Side-chain replacements in a nanobody modelled against a bacterial glutaredoxin family protein

A tryptophan on a β-strand marks the site studied here, on a glutaredoxin family protein from Pseudomonadota. Just before it in the chain lie a glutamate, a glycine and an arginine, while nearby strands and a helix supply tyrosines and aliphatic side chains. The binder is a nanobody, numbered sequentially along its chain rather than by an antibody convention. All structures and changes in binding come from computation, and none has been measured.

Target sequence: MSLTSSPTPSGSDALQFLIYSRSYCHLCEDLRGALLAALGETAARVEMVDVDADAALVAQYDELVPVLMGCDREGRWVQLCHYHLDEAALRKFLASR

Starting nanobody sequence: QVQLQESGGGLVQPGGSLRLSCTASESDSVILSMGWYRQISGKERELVARINFRIRREDYSDSVKGRFTITRDNTKNTVYLQMNSLKRGDTAVYYCNADTWERGENQDIWGQGTQVTVSS

This is the structural model for those sequences.
């Protein structure tokens, strides 16, 4: 960018997801795989956030990961499901974009 | 639980500038994004600007684009809203908002609001 302006929502058409996860986590890998399969060729960015690398998260999430989060049109994060992909929740989120 | 402290509101003439700040308290929560919403008298609260803490993304409403800038202090849980070229239609209560993740739950935290009045 030659300008110092911030990106705008009108210019973004890529889906953005976070998965709260941890290392050596088969459920986390399975959730990521299921998400990618459900999205197919839809352009999306999926970030895996290692909860063990963040001291604020370690004490509070015991057995809660993985958690899937989607970023809505206003830039807010919406929790969609945890452990296993909830395809109905994902479809509802995608429809509301 | 996170608490938000807003400051910087006040009275300003049309064409003037104000800078709002919002600081999130220390907590066990992970802050995912922060932003500003406003409530113009008689209307529903609306997005003004939002900055994401996890990805490189900032969002602005069309009514403020080019005049307002949201920034983050990378060393603090503080966001700023620089408001330039203010118009009478920008008069509103401005609310800071944060979305956080704590104890496996996504939470939506609001500040108390600060009045911005644009009047000659």

In the starting model, binder residues from all three CDR loops meet target W77. The nanobody framework lies against target E74 and R76, and CDR3 reaches the target helix bearing Q60 and Y61. Each mutant is built from and compared with the baseline, the best design up to that point.

The predicted binding call for S33H is a large loss. Binder S33, in CDR1, hydrogen bonds to the backbone of target G75, whereas the mutant cannot be placed reliably on the target. A close approach to the backbone probably leaves room for a hydroxyl but not an imidazole ring. The baseline stands.

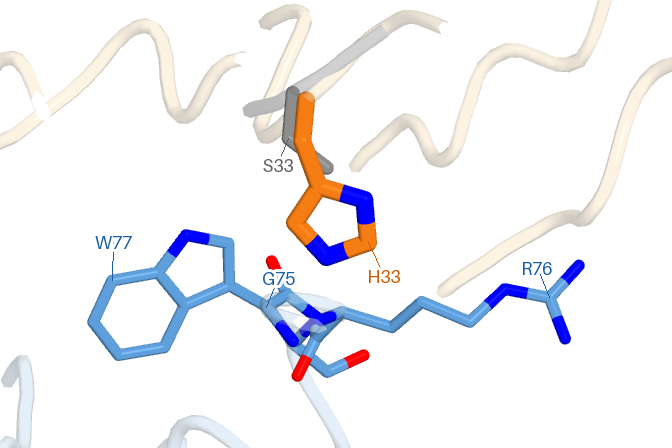
S33H, laid onto the earlier pose near target G75, R76 and W77, with the old side chain gray, the new one orange and target residues blue. Dashes in these pictures mark polar contacts in a single prediction; only those that persist from model to model count as bonds in the text.

Carrying R50S and D59T, the binder is predicted to interact far more weakly than the baseline. In CDR2, binder R50 rests against target G75 and R76 despite the latter's like charge, and binder D59 lies against target E74. The mutant has no dependable bound model. Lost surface contact may outweigh any relief of repulsion, but the replacements cannot be judged separately. Neither is kept.

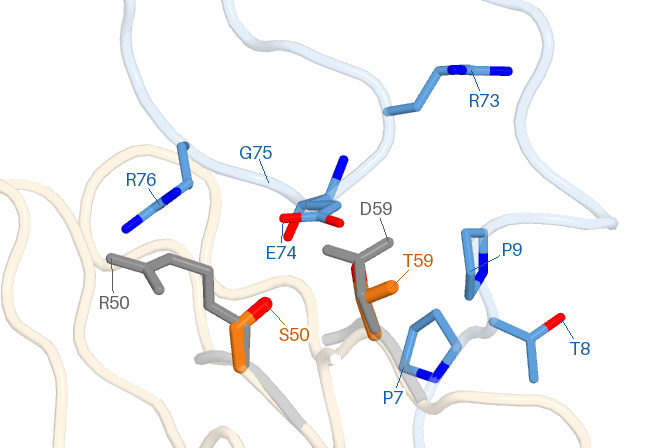
R50S and D59T, laid onto the earlier pose near target R73, E74, G75 and R76.

The next mutant combines S33Q, R50K and I55L, and is predicted to reduce binding greatly. Besides positions 33 and 50, it alters binder I55 in CDR2, which sits against target Q16 and W77. Its placement is uncertain, and the set is dropped. Crowding at position 33 would agree with the histidine result, although any of the three could be responsible.

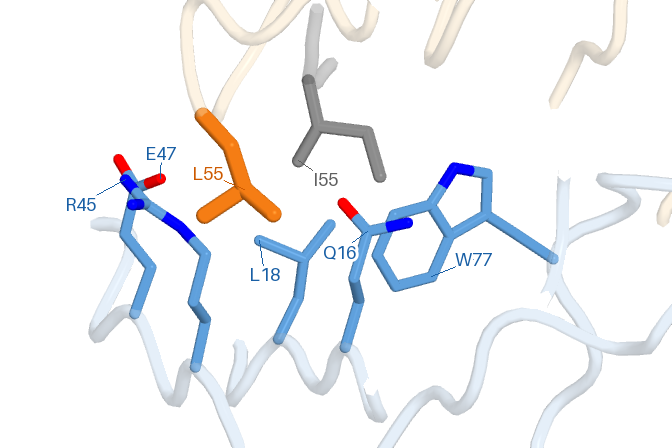
I55L with target Q16, L18, E47 and W77.

For the R57Q mutant, modelled binding is worse. Binder R57, in CDR2, hydrogen bonds to target Q16 and the backbone of target D72 and R73, and lies along target C71. Glutamine yields no trustworthy complex, perhaps because it lacks the reach and the several donors of arginine. R57 stays, even with target R97 close by.

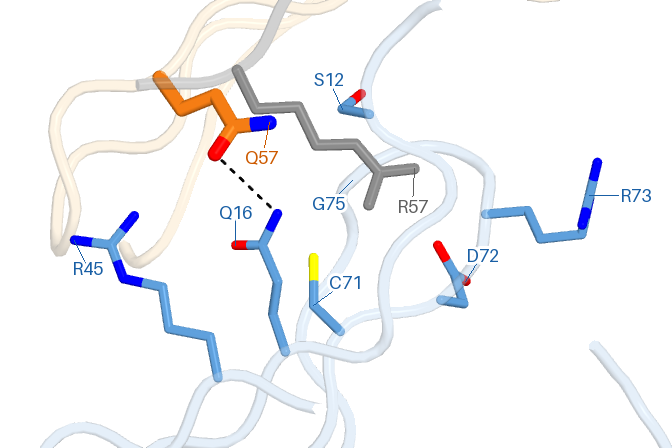
R57Q with target Q16, C71, D72 and R73.

It seems from the prediction that E58L is inconsequential for binding. Binder E58, in CDR2, has no lasting contact with the target, and leucine only grazes target G11 in a loop. The position appears too peripheral for this change to matter, and the baseline is unchanged.

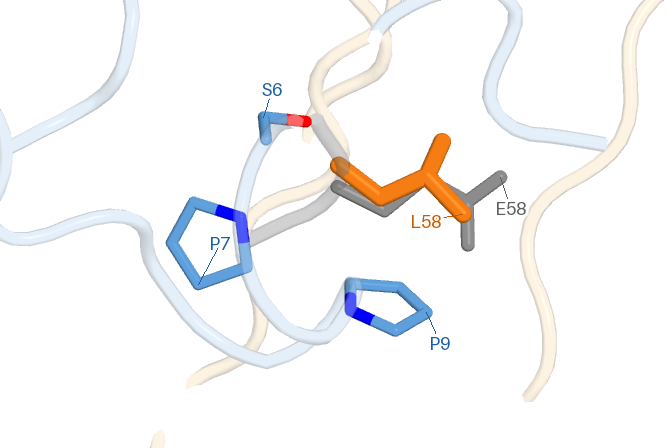
E58L with target S6, P7 and P9.

The computed call for N106H with D108W is a large loss. In CDR3, binder N106 contacts target M69 and binder D108 forms a salt bridge with target R76. The mutant gives no reliable arrangement. Tryptophan cannot supply that charge pairing, a plausible cause, though the histidine may contribute too. Both are discarded.

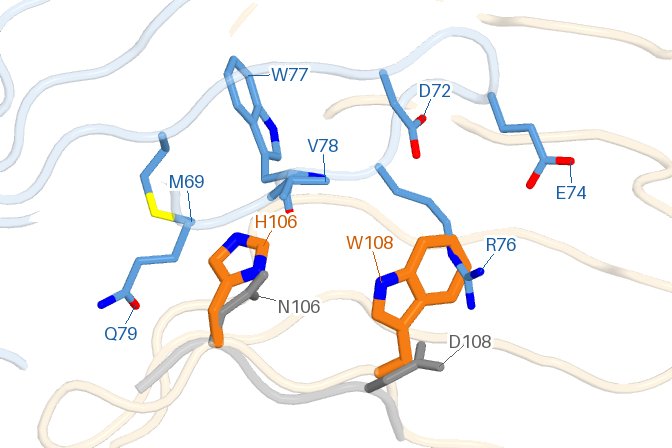
N106H and D108W, laid onto the earlier pose near target M69, R76, W77 and Q79.

With L32H and I55V, the binder forms a predicted interaction far stronger than the baseline's. Binder L32, in CDR1, contacts only target W77. Histidine keeps that contact, extends to target M69 and Y20, and hydrogen bonds to Y20, while valine preserves the contacts of binder I55 with target Q16 and W77. Elsewhere, binder V30 reaches target A56, and binder W101 trades its contact with target Y61 for hydrogen bonds involving target Q60 and W77. A polar ring seems well suited to this aromatic patch, but its effect is not isolated from that of valine. The pair enters the baseline.

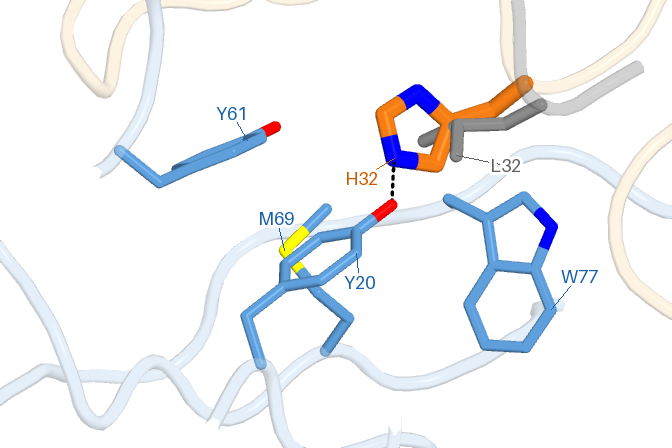
L32H with target Y20, Y61, M69 and W77.

Together, H32F, R103D and G104K are predicted to cut binding sharply. Phenylalanine cannot make the hydrogen bond from binder H32 to target Y20. In CDR3, binder R103 bonds to target Q60 through its backbone and binder G104 brushes target Q60 and Q79, so new side chains there might reshape the loop. With no credible complex to separate these explanations, all three are set aside.

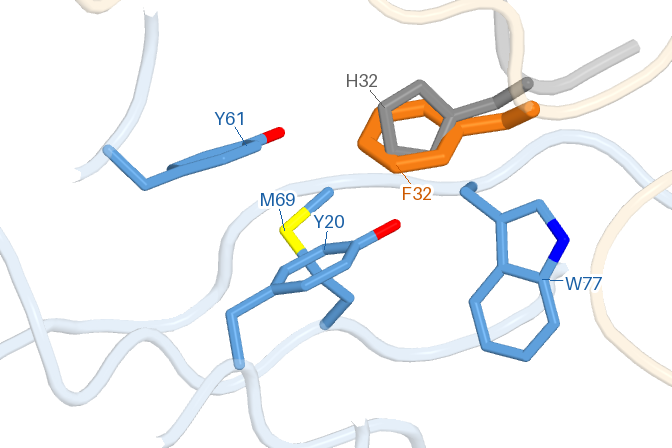
H32F with target Y20, Y61, M69 and W77.

For the mutant with N52V and N106G, the interface is expected to bind far worse. Binder N52, in CDR2, lies against target W77 and hydrogen bonds to it, while binder N106 now only skims that residue. The mutant's position is unresolved. Branched valine may fit poorly beside the indole, or glycine may loosen CDR3. The baseline is retained.

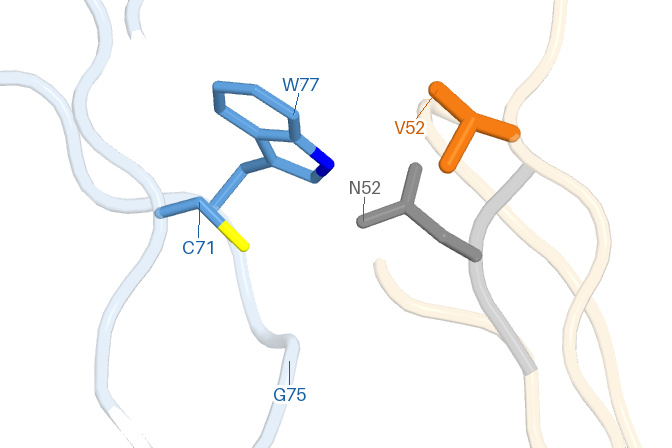
N52V with target C71, G75 and W77.

D59E and R103T, placed in the baseline, appear strongly unfavorable to predicted binding. Binder D59 here hydrogen bonds to target S12 and contacts target E74, and binder R103 retains its backbone bond to target Q60. No convincing complex emerges. A longer acid could sit badly beside target E74, but the threonine confounds that inference. Neither goes forward.

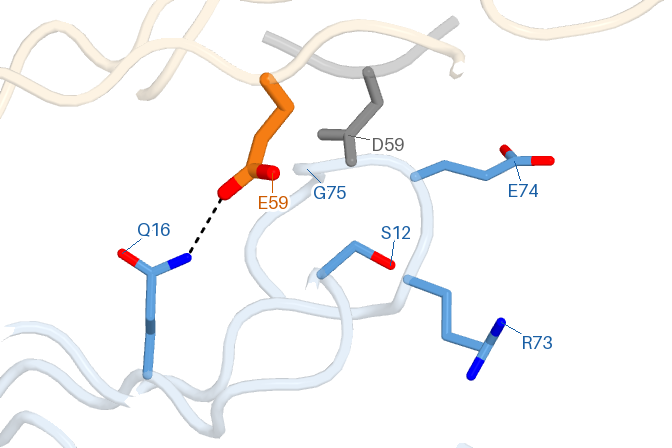
D59E with target S12, R73, E74 and G75.

The predicted call for N52A is a gain. Alanine gives up the hydrogen bond of binder N52 to target W77 yet stays in contact with the residue. The surrounding interface shifts: binder V55 gains target L18, binder R54 moves from target L18 to L57, and the backbone of binder D28 bonds to target Q60. Hydrogen bonds from binder R57 to target D72 and binder W101 to target Q60 disappear. A small side chain may let CDR2 settle more favorably, which would also fit the earlier valine result. This mutant becomes the baseline.

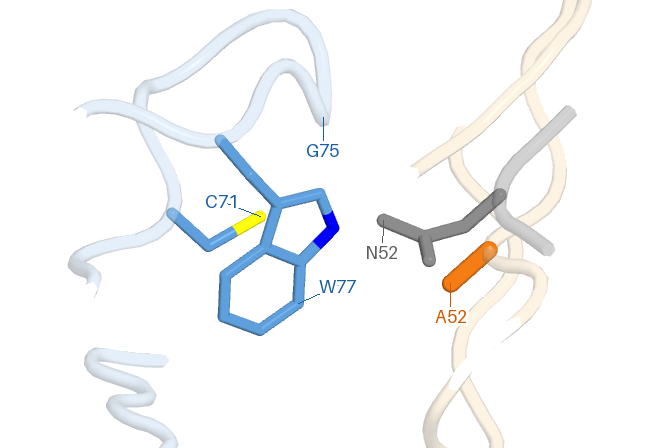
N52A with target C71, G75 and W77.

Carrying R57K, the binder has a weaker computed interaction than the baseline. Lysine still lies against target Q16 and C71, but loses the arginine's hydrogen bonds to Q16 and to the backbone of target G11 and A14. Binder D59 also leaves target E74. Positive charge alone evidently does not substitute for the guanidinium group, and arginine remains.

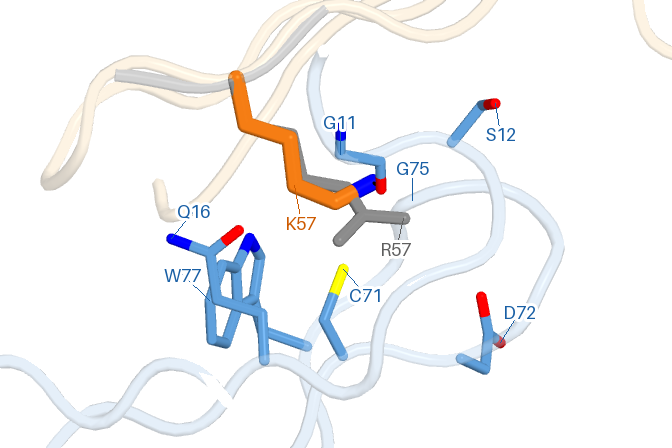
R57K with target G11, S12, Q16 and C71.

E58T is predicted to leave binding about the same. Binder E58 has only glancing contact with target G11 and S12, and threonine has no persistent partner. As with leucine, little seems to depend on this side chain, and the baseline does not change.

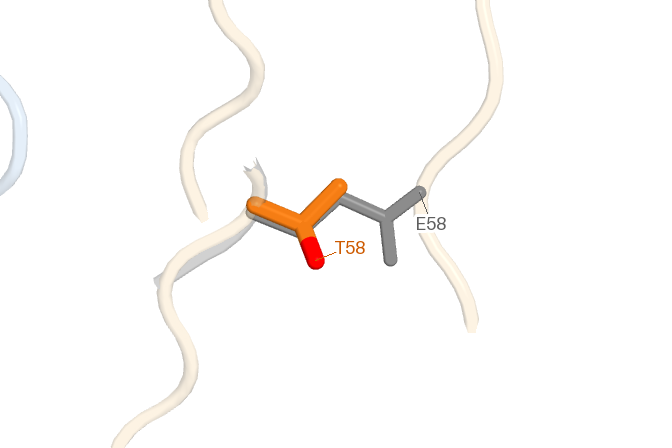
E58T, with no target residue close enough to be drawn.

For the mutant combining D59S, D99R and G104L, modelled binding is far worse. Binder D59 contacts target S12 and E74, and binder G104 has no stable partner. Binder D99, in CDR3, lies against target R76 and hydrogen bonds to the backbone of target W77. Arginine there would put like charges together, one possible reason why the mutant finds no well-defined position. The set is rejected.

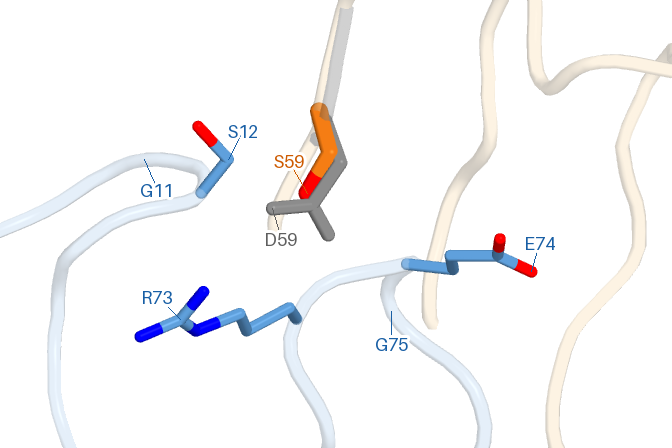
D59S, laid onto the earlier pose near target S12, R73 and E74.

It seems that D28T, E58T and W101Q together favor predicted binding. In CDR3, binder W101 contacts target Y61 and Q79, whereas glutamine lies against Q60 and Y61 on the target helix. In CDR1, binder T28 loses the backbone bond to target Q60 and only brushes target A56, and binder T58 remains marginal. Since E58T alone is neutral, the gain probably arises at position 28 or 101, but the contacts do not clearly explain it. All three join the baseline.

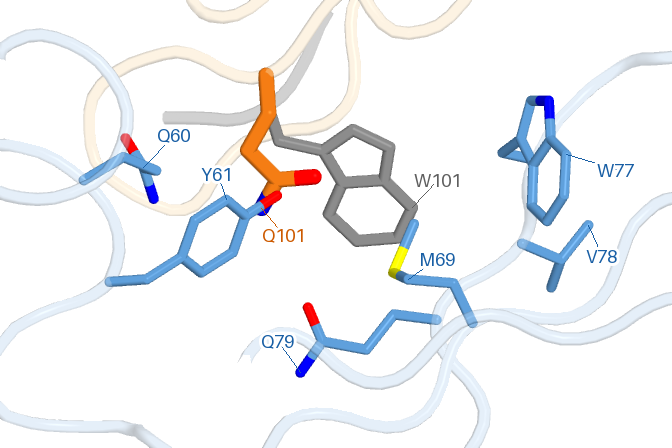
W101Q with target Q60, Y61 and Q79.

The computed call for R57S is a loss. Serine keeps a hydrogen bond to target Q16, but gives up the arginine's bonds to the backbone of target S12 and A14 and its contact with target C71. Binder Q101 gains a bond to target Q79, while binder H32, A52 and D59 lose contact with target Y61, W77 and E74, respectively. As with glutamine and lysine, the replacement seems unable to span the arginine's partners. R57 is kept.

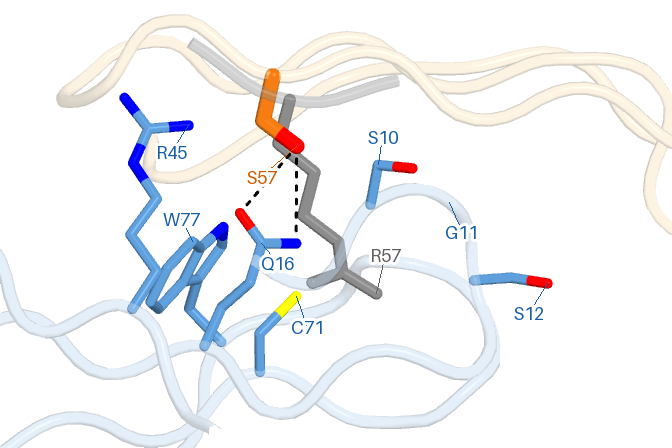
R57S with target S12, Q16, C71 and W77.

With V55I, D99E and Q101W, the predicted interaction is far weaker than the baseline's. Binder I55 contacts target Q16 instead of L18, and binder W101 meets target Q79 rather than Q60 and Y61. Binder E99 adds a salt bridge to target R76, but binder Y37 loses its hydrogen bond to R76 and its close fit against target E74, and binder A52 leaves target W77. Three larger side chains may displace their neighbors, with no single one demonstrably at fault. The baseline stands.

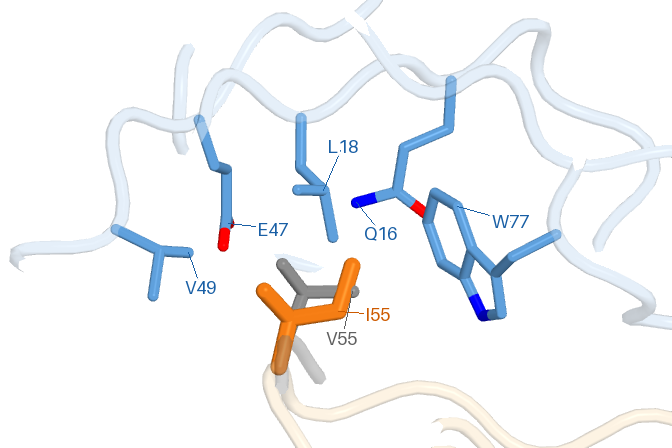
V55I with target Q16, L18, E47 and W77.

The best design overall carries D28T, L32H, N52A, I55V, E58T and W101Q. It is predicted to bind far better than the starting nanobody, and its interface is modelled with confidence.

Final nanobody sequence: QVQLQESGGGLVQPGGSLRLSCTASESTSVIHSMGWYRQISGKERELVARIAFRVRRTDYSDSVKGRFTITRDNTKNTVYLQMNSLKRGDTAVYYCNADTQERGENQDIWGQGTQVTVSS

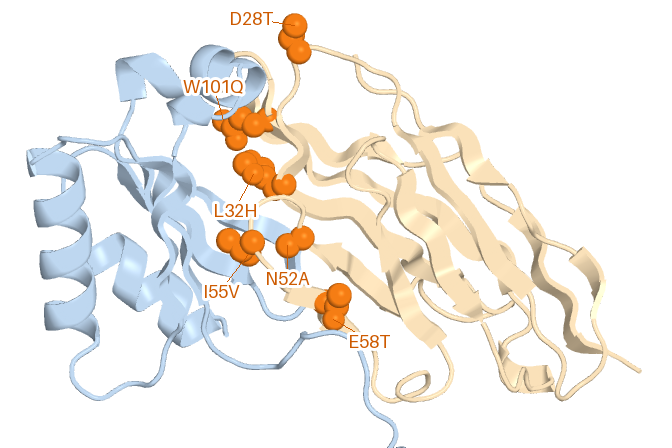
The final complex, with the target pale blue, the binder pale orange and side chains that differ from the start as orange spheres.

The predictions favor a close fit around target W77, with a small alanine at binder position 52 and, in the best combination, valine at 55 and histidine at 32. That histidine lies among target Y20, Y61, M69 and W77 and hydrogen bonds to both tyrosines. Binder V30 and Q101 cover the target helix, although the value of the glutamine is not isolated. Along target E74 to R76, the favored arrangement retains serine at binder position 33, tyrosine at 37, arginine at 50 and aspartates at 59, 99 and 108, the last pairing with target R76. Support for the arginine and aspartates comes only from combined mutants, and the tyrosine is untested. Binder position 57 prefers arginine to every alternative tried, apparently for its hydrogen bonds to target Q16 and nearby backbone, whereas position 58 tolerates change.

The models argue against bulk at binder position 33, against replacing binder R57 and, more tentatively, against removing the acids that face target R76. They also caution against judging a replacement by one bond, since predicted binding here can improve when a hydrogen bond is lost and fall when a salt bridge is added.